Designing an antibody Fv against orotate phosphoribosyltransferase

The target is orotate phosphoribosyltransferase, an enzyme of pyrimidine biosynthesis, from a Flavobacteriaceae bacterium.

Target sequence: MKIEGELIHLAKPNLEVHQFLSTLENYSAIMPESNKVFEILDDRRFKFGLKGMPEIVLKLVESADTNVVVLSSDNDKFPFTLSGLLHSVSEQETQVQLVFEGDFNPMMEMMIKNPLSAFVNDLSKGIQLQLS

Starting antibody Fv: VH: QVQLQQSDAELVKPGASVKISCKASGYNFTEYYMHWAKQKPEQGLEWIGYINTANGKTKYNEKFKGKATLTADKSSSTAYMQLNSLTSEDSAVYFCKREDLPHWGQGTTLTVSS VL: DIQMTQSPASLSVSVGETVTITCRASENVYIFLAWYQQKQGKSPQLLVYAADILEDGVPSRFSGSGSGTQYSLKINSLQSEDFGSYYCQHELESPGTFGGGTRLEIK

Modelled complex:
Amino acid sequence: MKIEGELIHLAKPNLEVHQFLSTLENYSAIMPESNKVFEILDDRRFKFGLKGMPEIVLKLVESADTNVVVLSSDNDKFPFTLSGLLHSVSEQETQVQLVFEGDFNPMMEMMIKNPLSAFVNDLSKGIQLQLS
Amino acid sequence: QVQLQQSDAELVKPGASVKISCKASGYNFTEYYMHWAKQKPEQGLEWIGYINTANGKTKYNEKFKGKATLTADKSSSTAYMQLNSLTSEDSAVYFCKREDLPHWGQGTTLTVSS
Amino acid sequence: DIQMTQSPASLSVSVGETVTITCRASENVYIFLAWYQQKQGKSPQLLVYAADILEDGVPSRFSGSGSGTQYSLKINSLQSEDFGSYYCQHELESPGTFGGGTRLEIK
């Protein structure tokens, strides 16, 4: 299962966008109303929970690549990543696309597709508003 | 248009075996597991097991281990369930179901009678 | 395995009445619950998935609700074609287990 969010256009340098998305506290400001749980566990992990869904711990994956931020699920029943793909258009302009990717059976995919698609799009809007 | 076409009703004697087929069309057969369920008259649905149609791996409800054997033929896009050592308790309608929510076969009625 | 307890087992009602069927899970199944209708001699037909989403082509008089361990299927203004059996199924894990069913009969 793969869900690609709308392309986000930001008047910010790539490193500033990367640093924002790599700072877990910043996710509280961009989370949509559909998220009912938000709790920082440490500098690399936070817990979130969409309405009617299990609570999931997301872990920031360490990487030297400033064009990507990866959050991975710490739950074996719900294995997925939520990635921010960054593209520097100029020194002061960055494009971001959120990508959700997970390995689910088709029955579960059918049930989660709509709430997850809405979440990815709403999160993209939150980033746009916060960094515009 | 996804379709799961099951084989015709069977009338068999106790102790025999039967092989029920489920021919898939309208999609890529190996993209979805195939599930099987049993429904006795006046009773609910009971899950039998599934087969991974790509690699042939199976999982069974413990109640049906030794009773049911699931196979799949990729070249004909057909899943099979063999039932062994039949008794009157095996008389039921058997369904194949694609591993999604809406797609079921039409059912195959098995009657085990002496 | 997660057990699904469905009630009532049968119900006699008249056309035009409102019906509620309930399903209780032995543990939290979140949104991972589906409802099926099965008419005599036919295969099950999907009505509701993800607890409250209607399958395409299903009349709006059907609605699903619930979360956690308690779920309901409601039929407003029952029609003659609604008689048959109804099943819930959880899809939280494989295998998804079925409720025992509810037989809906004309009064």

The site is largely nonpolar and rich in methionine. Its helical part comprises target Pro106, Met107, Met108, Met110, Met111, Ile112, Asn114 and Pro115, while loops supply Gly52, Met53, Pro54, Lys77, Phe78 and Asn105. Numbering runs sequentially along each chain and follows no antibody scheme.

All structures and outcomes here are computed, and none has been checked by experiment. Each candidate is built on and compared with the current lead, which is initially the starting design.

1. Light-chain phenylalanine 32 and alanine 34 both change to leucine, and predicted affinity falls sharply. In the lead, the Phe32 ring in CDR-L1 lies against target Met53, Pro54, Phe78, Met108, Met111 and Ile112, while light-chain Ala34 only grazes target Met111. The candidate cannot be placed reliably. Leucine may be unable to span loops and helix as the ring does, though crowding at position 34 could also contribute.

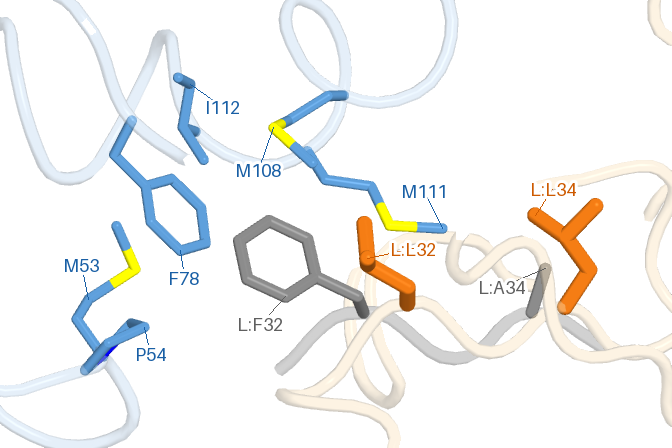
Light-chain phenylalanine 32 and alanine 34 to leucine, overlaid on the lead's pose, with old side chains gray, new ones orange, and target Met53, Pro54, Phe78, Met108, Met111 and Ile112 blue. Here and below, any dashes link polar atoms that lie close in one sampled model; a bond that most other predictions lack is treated as absent in the text.

2. Heavy-chain leucine 101 to tryptophan, with light-chain leucine 92 to isoleucine, comes out far behind in the prediction. Heavy-chain Leu101, in CDR-H3, nestles among target Met107, Met110 and Met111, whereas light-chain Leu92, in CDR-L3, just brushes target Phe78 and Met108. No dependable binding arrangement emerges. Tryptophan may be too bulky here, but its effect cannot be separated from the isoleucine's.

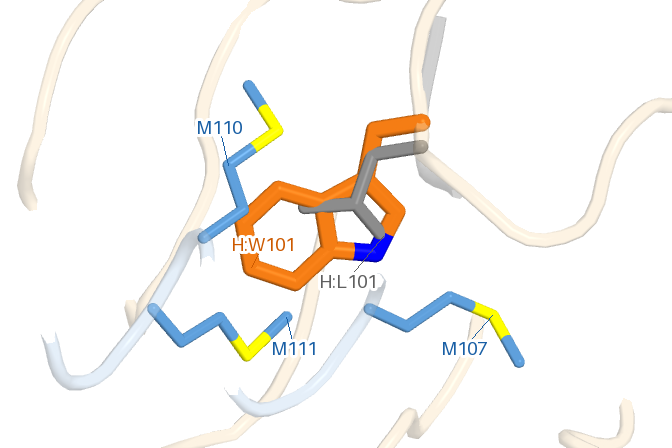
Heavy-chain leucine 101 to tryptophan, overlaid on the lead's pose beside target Met107, Met110 and Met111.

3. Changing heavy-chain proline 102 to histidine and light-chain alanine 50 to arginine is predicted to impair binding severely. The proline, in CDR-H3, rests on target Met110, and the alanine, in CDR-L2, on target Met111. The candidate's placement is too uncertain to read new contacts. A long, charged arginine facing nonpolar helix is a plausible cause, although histidine may share the blame.

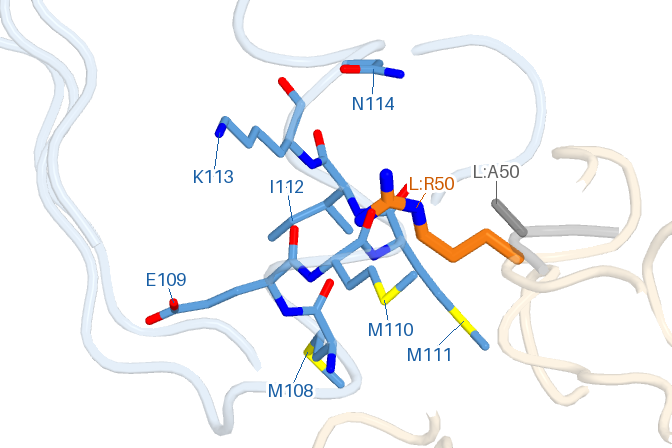
Light-chain alanine 50 to arginine, overlaid on the lead's pose beside target Met108 through Asn114.

4. Light-chain alanine 50 and glutamate 91 both become leucine, a pairing computed to be unfavorable. Leu50 keeps target Met111 and reaches Ile112 and Pro115, while light-chain Leu91, in CDR-L3, meets target Met107 and Met111 as glutamate does. However, the antibody shifts: heavy-chain Leu101 loses target Met107, and light-chain Tyr30 trades target Gly52 for Lys77 and Phe78. The added nonpolar contact seems to come at the expense of the existing fit.

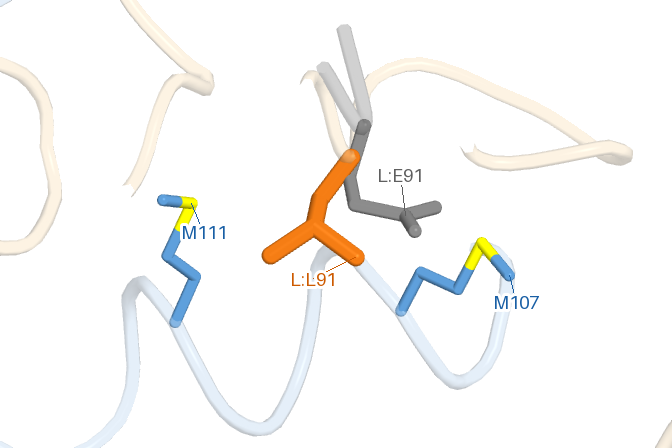
Light-chain glutamate 91 to leucine, with target Met107 and Met111.

5. This candidate changes heavy-chain aspartate 100 to alanine and leucine 101 to phenylalanine, and is predicted to be very harmful. In the lead, Asp100 only skims target Pro106 and Met107, while its neighbor sits among the helix methionines. The new complex has no trustworthy geometry. As with tryptophan, an aromatic ring may fit position 101 poorly, but neither is tested alone.

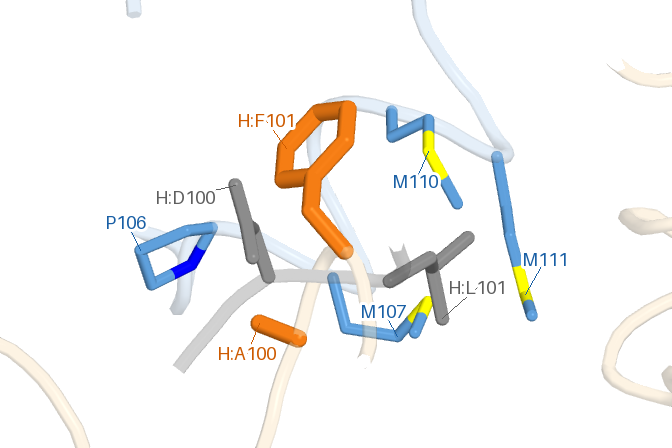
Heavy-chain leucine 101 to phenylalanine and aspartate 100 to alanine, with target Pro106, Met107, Met110 and Met111.

6. With light-chain phenylalanine 32 changed to isoleucine and glutamate 93 to aspartate, predicted affinity falls steeply. The changes remove the broadly contacting ring and shorten the CDR-L3 acid that forms a salt bridge with target Lys77. Aspartate keeps the charge but may lack the reach, and isoleucine offers no flat face. Without a reliable model of the complex, both explanations remain open.

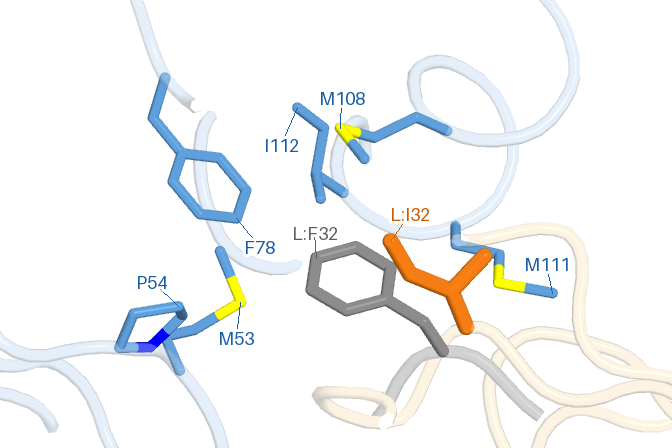
Light-chain phenylalanine 32 to isoleucine, overlaid on the lead's pose among target Met53, Pro54, Phe78, Met108, Met111 and Ile112.

7. Heavy-chain asparagine 28 to threonine, with light-chain alanine 51 to valine, comes out ahead in the prediction. These positions, in CDR-H1 and CDR-L2 respectively, make no consistent target contact before or after. Elsewhere, light-chain Ile31 stops packing against target Gly52, and light-chain Phe32 against target Met53. The contacts do not explain the gain. Both changes are carried into the new lead.

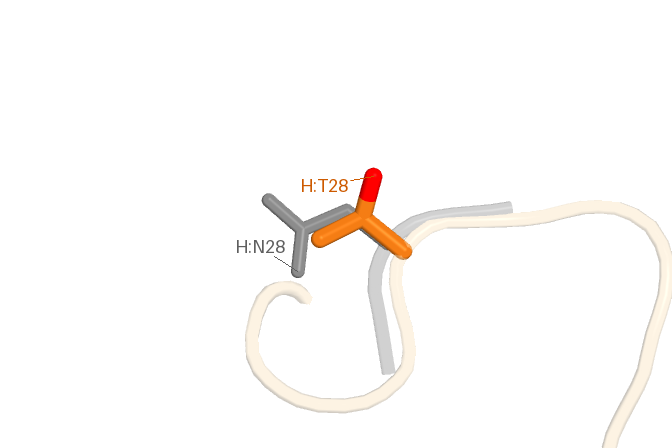
Heavy-chain asparagine 28 to threonine, with no target residue near enough to draw.

8. Changing light-chain isoleucine 53 to asparagine and leucine 92 to tyrosine is predicted to improve binding. Where leucine makes only glancing contact, Tyr92 lies against target Lys77 and Phe78 and forms a backbone hydrogen bond with that lysine. Light-chain Asn53, in CDR-L2, just reaches target Asn114, where isoleucine has no steady partner. A ring suits both phenylalanine and lysine's hydrocarbon stem, offering a possible explanation, though neither change is isolated. Both join the current lead.

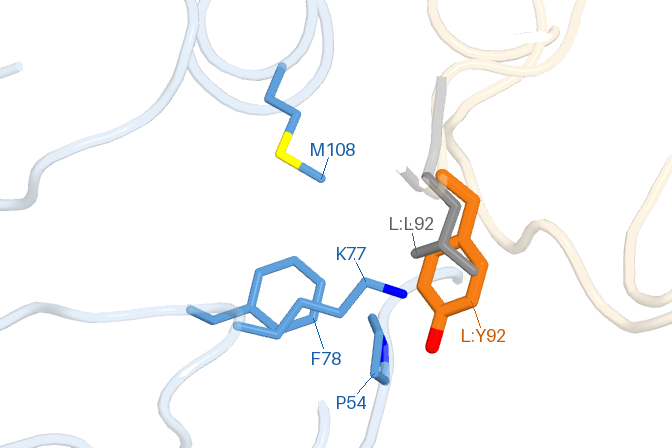
Light-chain leucine 92 to tyrosine, with target Pro54, Lys77, Phe78 and Met108.

9. Light-chain tyrosine 30 to isoleucine, together with glutamate 91 to aspartate, is computed to be strongly unfavorable. Tyr30, in CDR-L1, covers target Gly52, Met53 and Pro54, and the glutamate lies along target Met107 and Met111. The candidate finds no convincing position. Isoleucine may cover the loop poorly, while aspartate retains a charge near methionines with less hydrocarbon to offer them.

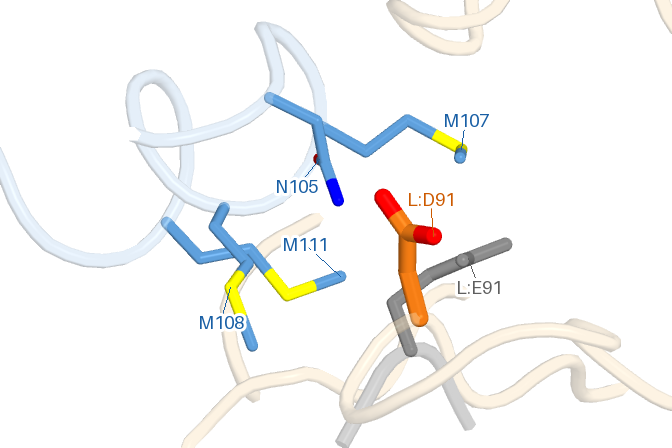
Light-chain glutamate 91 to aspartate, overlaid on the lead's pose near target Asn105, Met107, Met108 and Met111.

10. Heavy-chain aspartate 100 changes to isoleucine and light-chain glutamate 91 to phenylalanine, and the candidate comes out far behind in the prediction. The isoleucine settles on target Pro106, and the phenylalanine keeps target Met107 and Met111. Meanwhile, heavy-chain Leu101 loses target Met110 and Met111. The new side chains match the site's nonpolar character, but their bulk may displace a well-fitted neighbor.

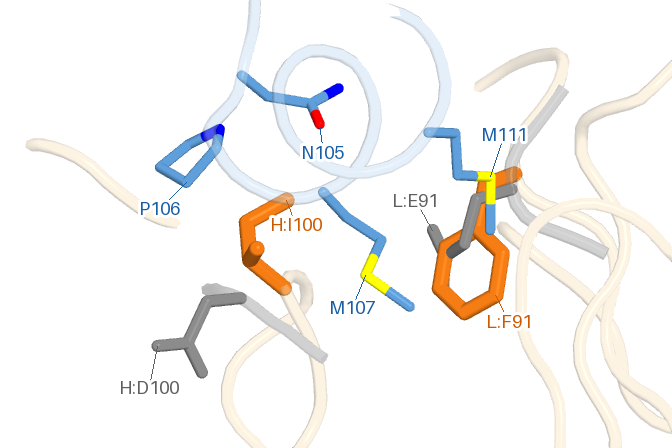
Light-chain glutamate 91 to phenylalanine and heavy-chain aspartate 100 to isoleucine, with target Asn105, Pro106, Met107 and Met111.

11. Heavy-chain alanine 54 to glycine is predicted to be harmless, with no clear benefit. Neither residue at this CDR-H2 position makes sustained contact with the target, so losing the methyl group probably costs the interface nothing. The current lead stays.

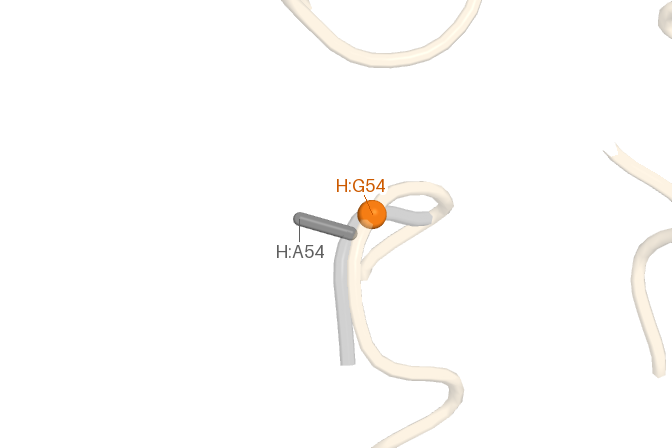
Heavy-chain alanine 54 to glycine, with no target residue close enough to show.

12. When light-chain tyrosine 30 changes to isoleucine and glutamate 91 to methionine, predicted affinity falls a long way. As in candidate 9, the ring covering target Gly52 through Pro54 is gone and the complex is poorly defined. This happens whether an acid or a nonpolar residue replaces the glutamate beside target Met107 and Met111. Suspicion therefore falls on the shared isoleucine, although both replacements at position 91 could be damaging themselves.

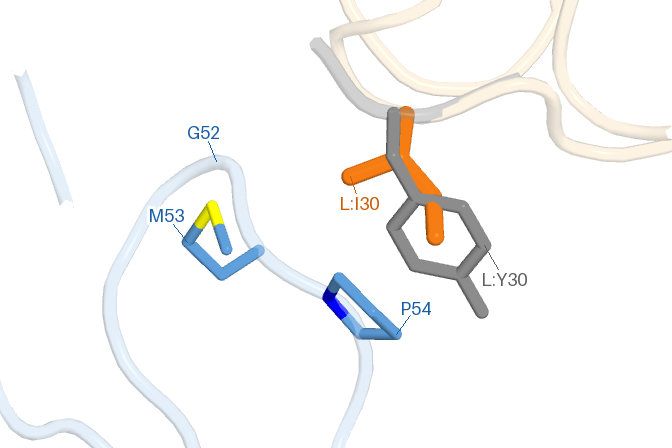
Light-chain tyrosine 30 to isoleucine, with target Gly52, Met53 and Pro54.

13. Heavy-chain leucine 101 to serine is predicted to impair binding greatly. Leucine engages target Met107, Met110 and Met111, but the small, polar serine scarcely reaches Met107. Heavy-chain Glu99 also loses that methionine, and renewed packing of light-chain Ile31 on target Gly52 does not compensate. This single change isolates the position's importance, which probably lies in filling the nonpolar space between methionines.

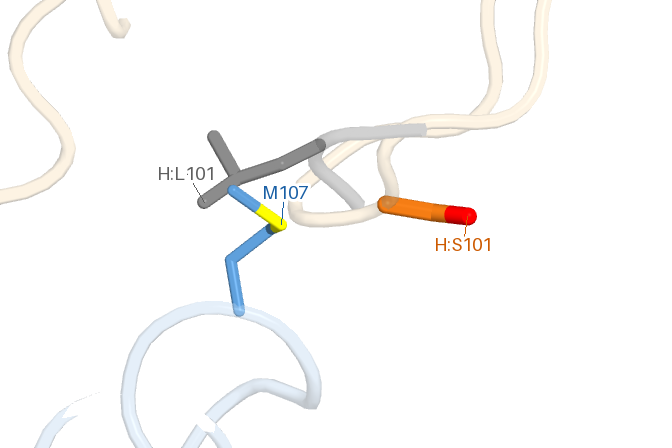
Heavy-chain leucine 101 to serine beside target Met107, with the lead overlaid on the candidate's pose.

14. Heavy-chain aspartate 100 to tryptophan, with light-chain tyrosine 30 to methionine, is computed to be highly unfavorable. The tryptophan leans on target Asn105 and Met107, but heavy-chain Glu99 loses target Met107, and heavy-chain Leu101 loses target Met107 and Met110. Light-chain Met30 keeps target Gly52 and Pro54 while giving up Met53. These losses apparently outweigh the gains, which include light-chain Ile31 packing against target Gly52 and Ile112.

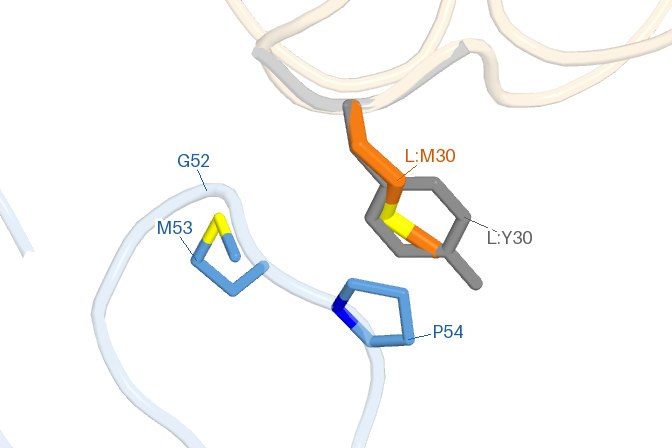
Light-chain tyrosine 30 to methionine, with target Gly52, Met53 and Pro54.

15. Light-chain glutamate 91 changes to alanine, and predicted affinity rises. Alanine still touches target Met111 but no longer reaches Met107. Burying a carboxylate among methionines is costly, and alanine plausibly removes that cost without adding bulk. This fits the earlier candidates, in which aspartate keeps the charge and leucine, phenylalanine and methionine all need more room, though each comes with a second change. This candidate becomes the current lead.

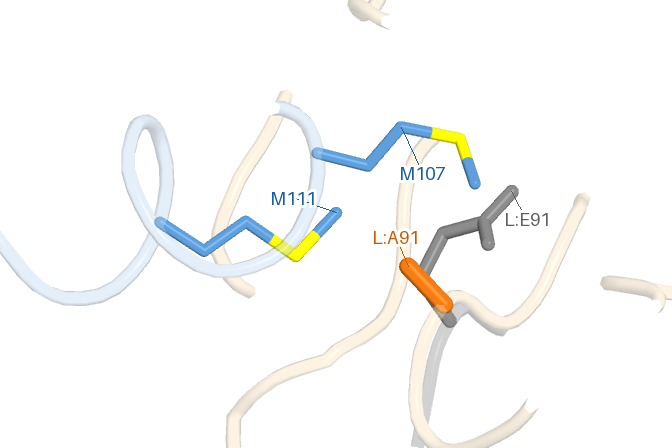
Light-chain glutamate 91 to alanine, with target Met107 and Met111.

16. Changing heavy-chain alanine 54 to glycine and proline 102 to valine leaves predicted affinity about level. Position 54 remains off the interface, and valine rests on target Met110 just as proline does. A compact nonpolar side chain seems sufficient there. Neither change is kept.

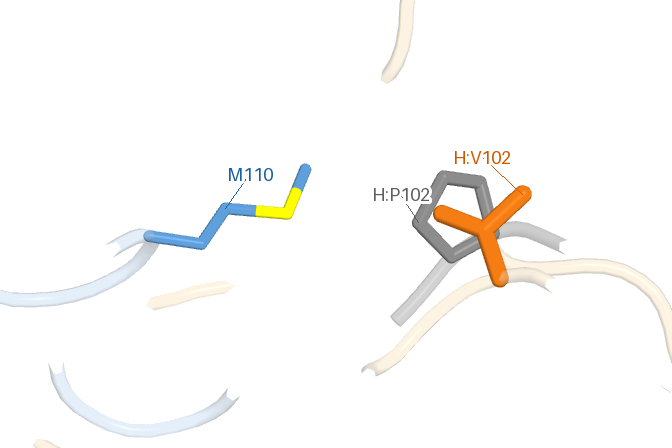
Heavy-chain proline 102 to valine, with target Met110.

17. Heavy-chain alanine 54 to glycine, now made alone on the lead carrying light-chain Ala91, comes out roughly even in the prediction. Again neither residue engages the target steadily, in agreement with candidates 11 and 16. The current lead is retained.

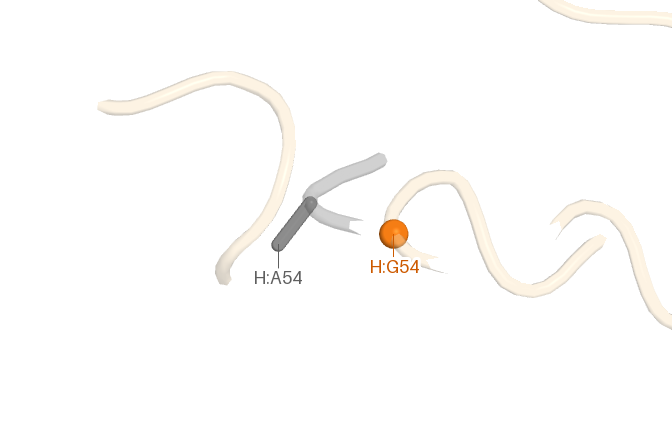
Heavy-chain alanine 54 to glycine, with no target residue within drawing range.

The best design overall is candidate 15, which comes out far ahead of the start in the prediction and has a confidently modelled interface. It carries heavy-chain asparagine 28 to threonine and, in the light chain, alanine 51 to valine, isoleucine 53 to asparagine, glutamate 91 to alanine and leucine 92 to tyrosine.

Final design: VH: QVQLQQSDAELVKPGASVKISCKASGYTFTEYYMHWAKQKPEQGLEWIGYINTANGKTKYNEKFKGKATLTADKSSSTAYMQLNSLTSEDSAVYFCKREDLPHWGQGTTLTVSS VL: DIQMTQSPASLSVSVGETVTITCRASENVYIFLAWYQQKQGKSPQLLVYAVDNLEDGVPSRFSGSGSGTQYSLKINSLQSEDFGSYYCQHAYESPGTFGGGTRLEIK

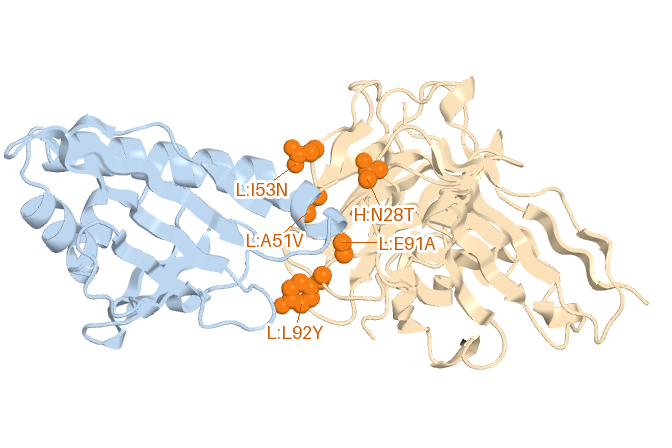
The whole final complex, with the target pale blue, the antibody pale orange and side chains that differ from the start as orange spheres.

Against this target, the predictions favor closely fitted nonpolar side chains along the methionine-rich helix. The clearest evidence is for leucine at heavy-chain 101 and small, uncharged alanine at light-chain 91. Heavy-chain 102 accepts proline or valine, and light-chain 50 appears best left small. Heavy-chain Tyr32 and light-chain Tyr49 cover target Pro106 and Met110 respectively, though neither is varied.

Toward the loops, the predictions favor aromatic rings, on the less direct evidence of paired changes. Light-chain Tyr30 covers target Gly52 through Pro54, light-chain Phe32 spans target Phe78 and the helix, and light-chain Tyr92 meets target Lys77 and Phe78. The favored design also retains a backbone hydrogen bond from light-chain Ile31 to target Gly52 and a salt bridge from light-chain Glu93 to target Lys77.

The predictions argue against placing charge beside the methionines at light-chain 50 or 91, removing the CDR-L1 rings, or making heavy-chain 101 small and polar. They also disfavor candidates with extra bulk at heavy-chain 100 or 101 or light-chain 50 or 91, where a larger side chain may disturb more packing than it adds.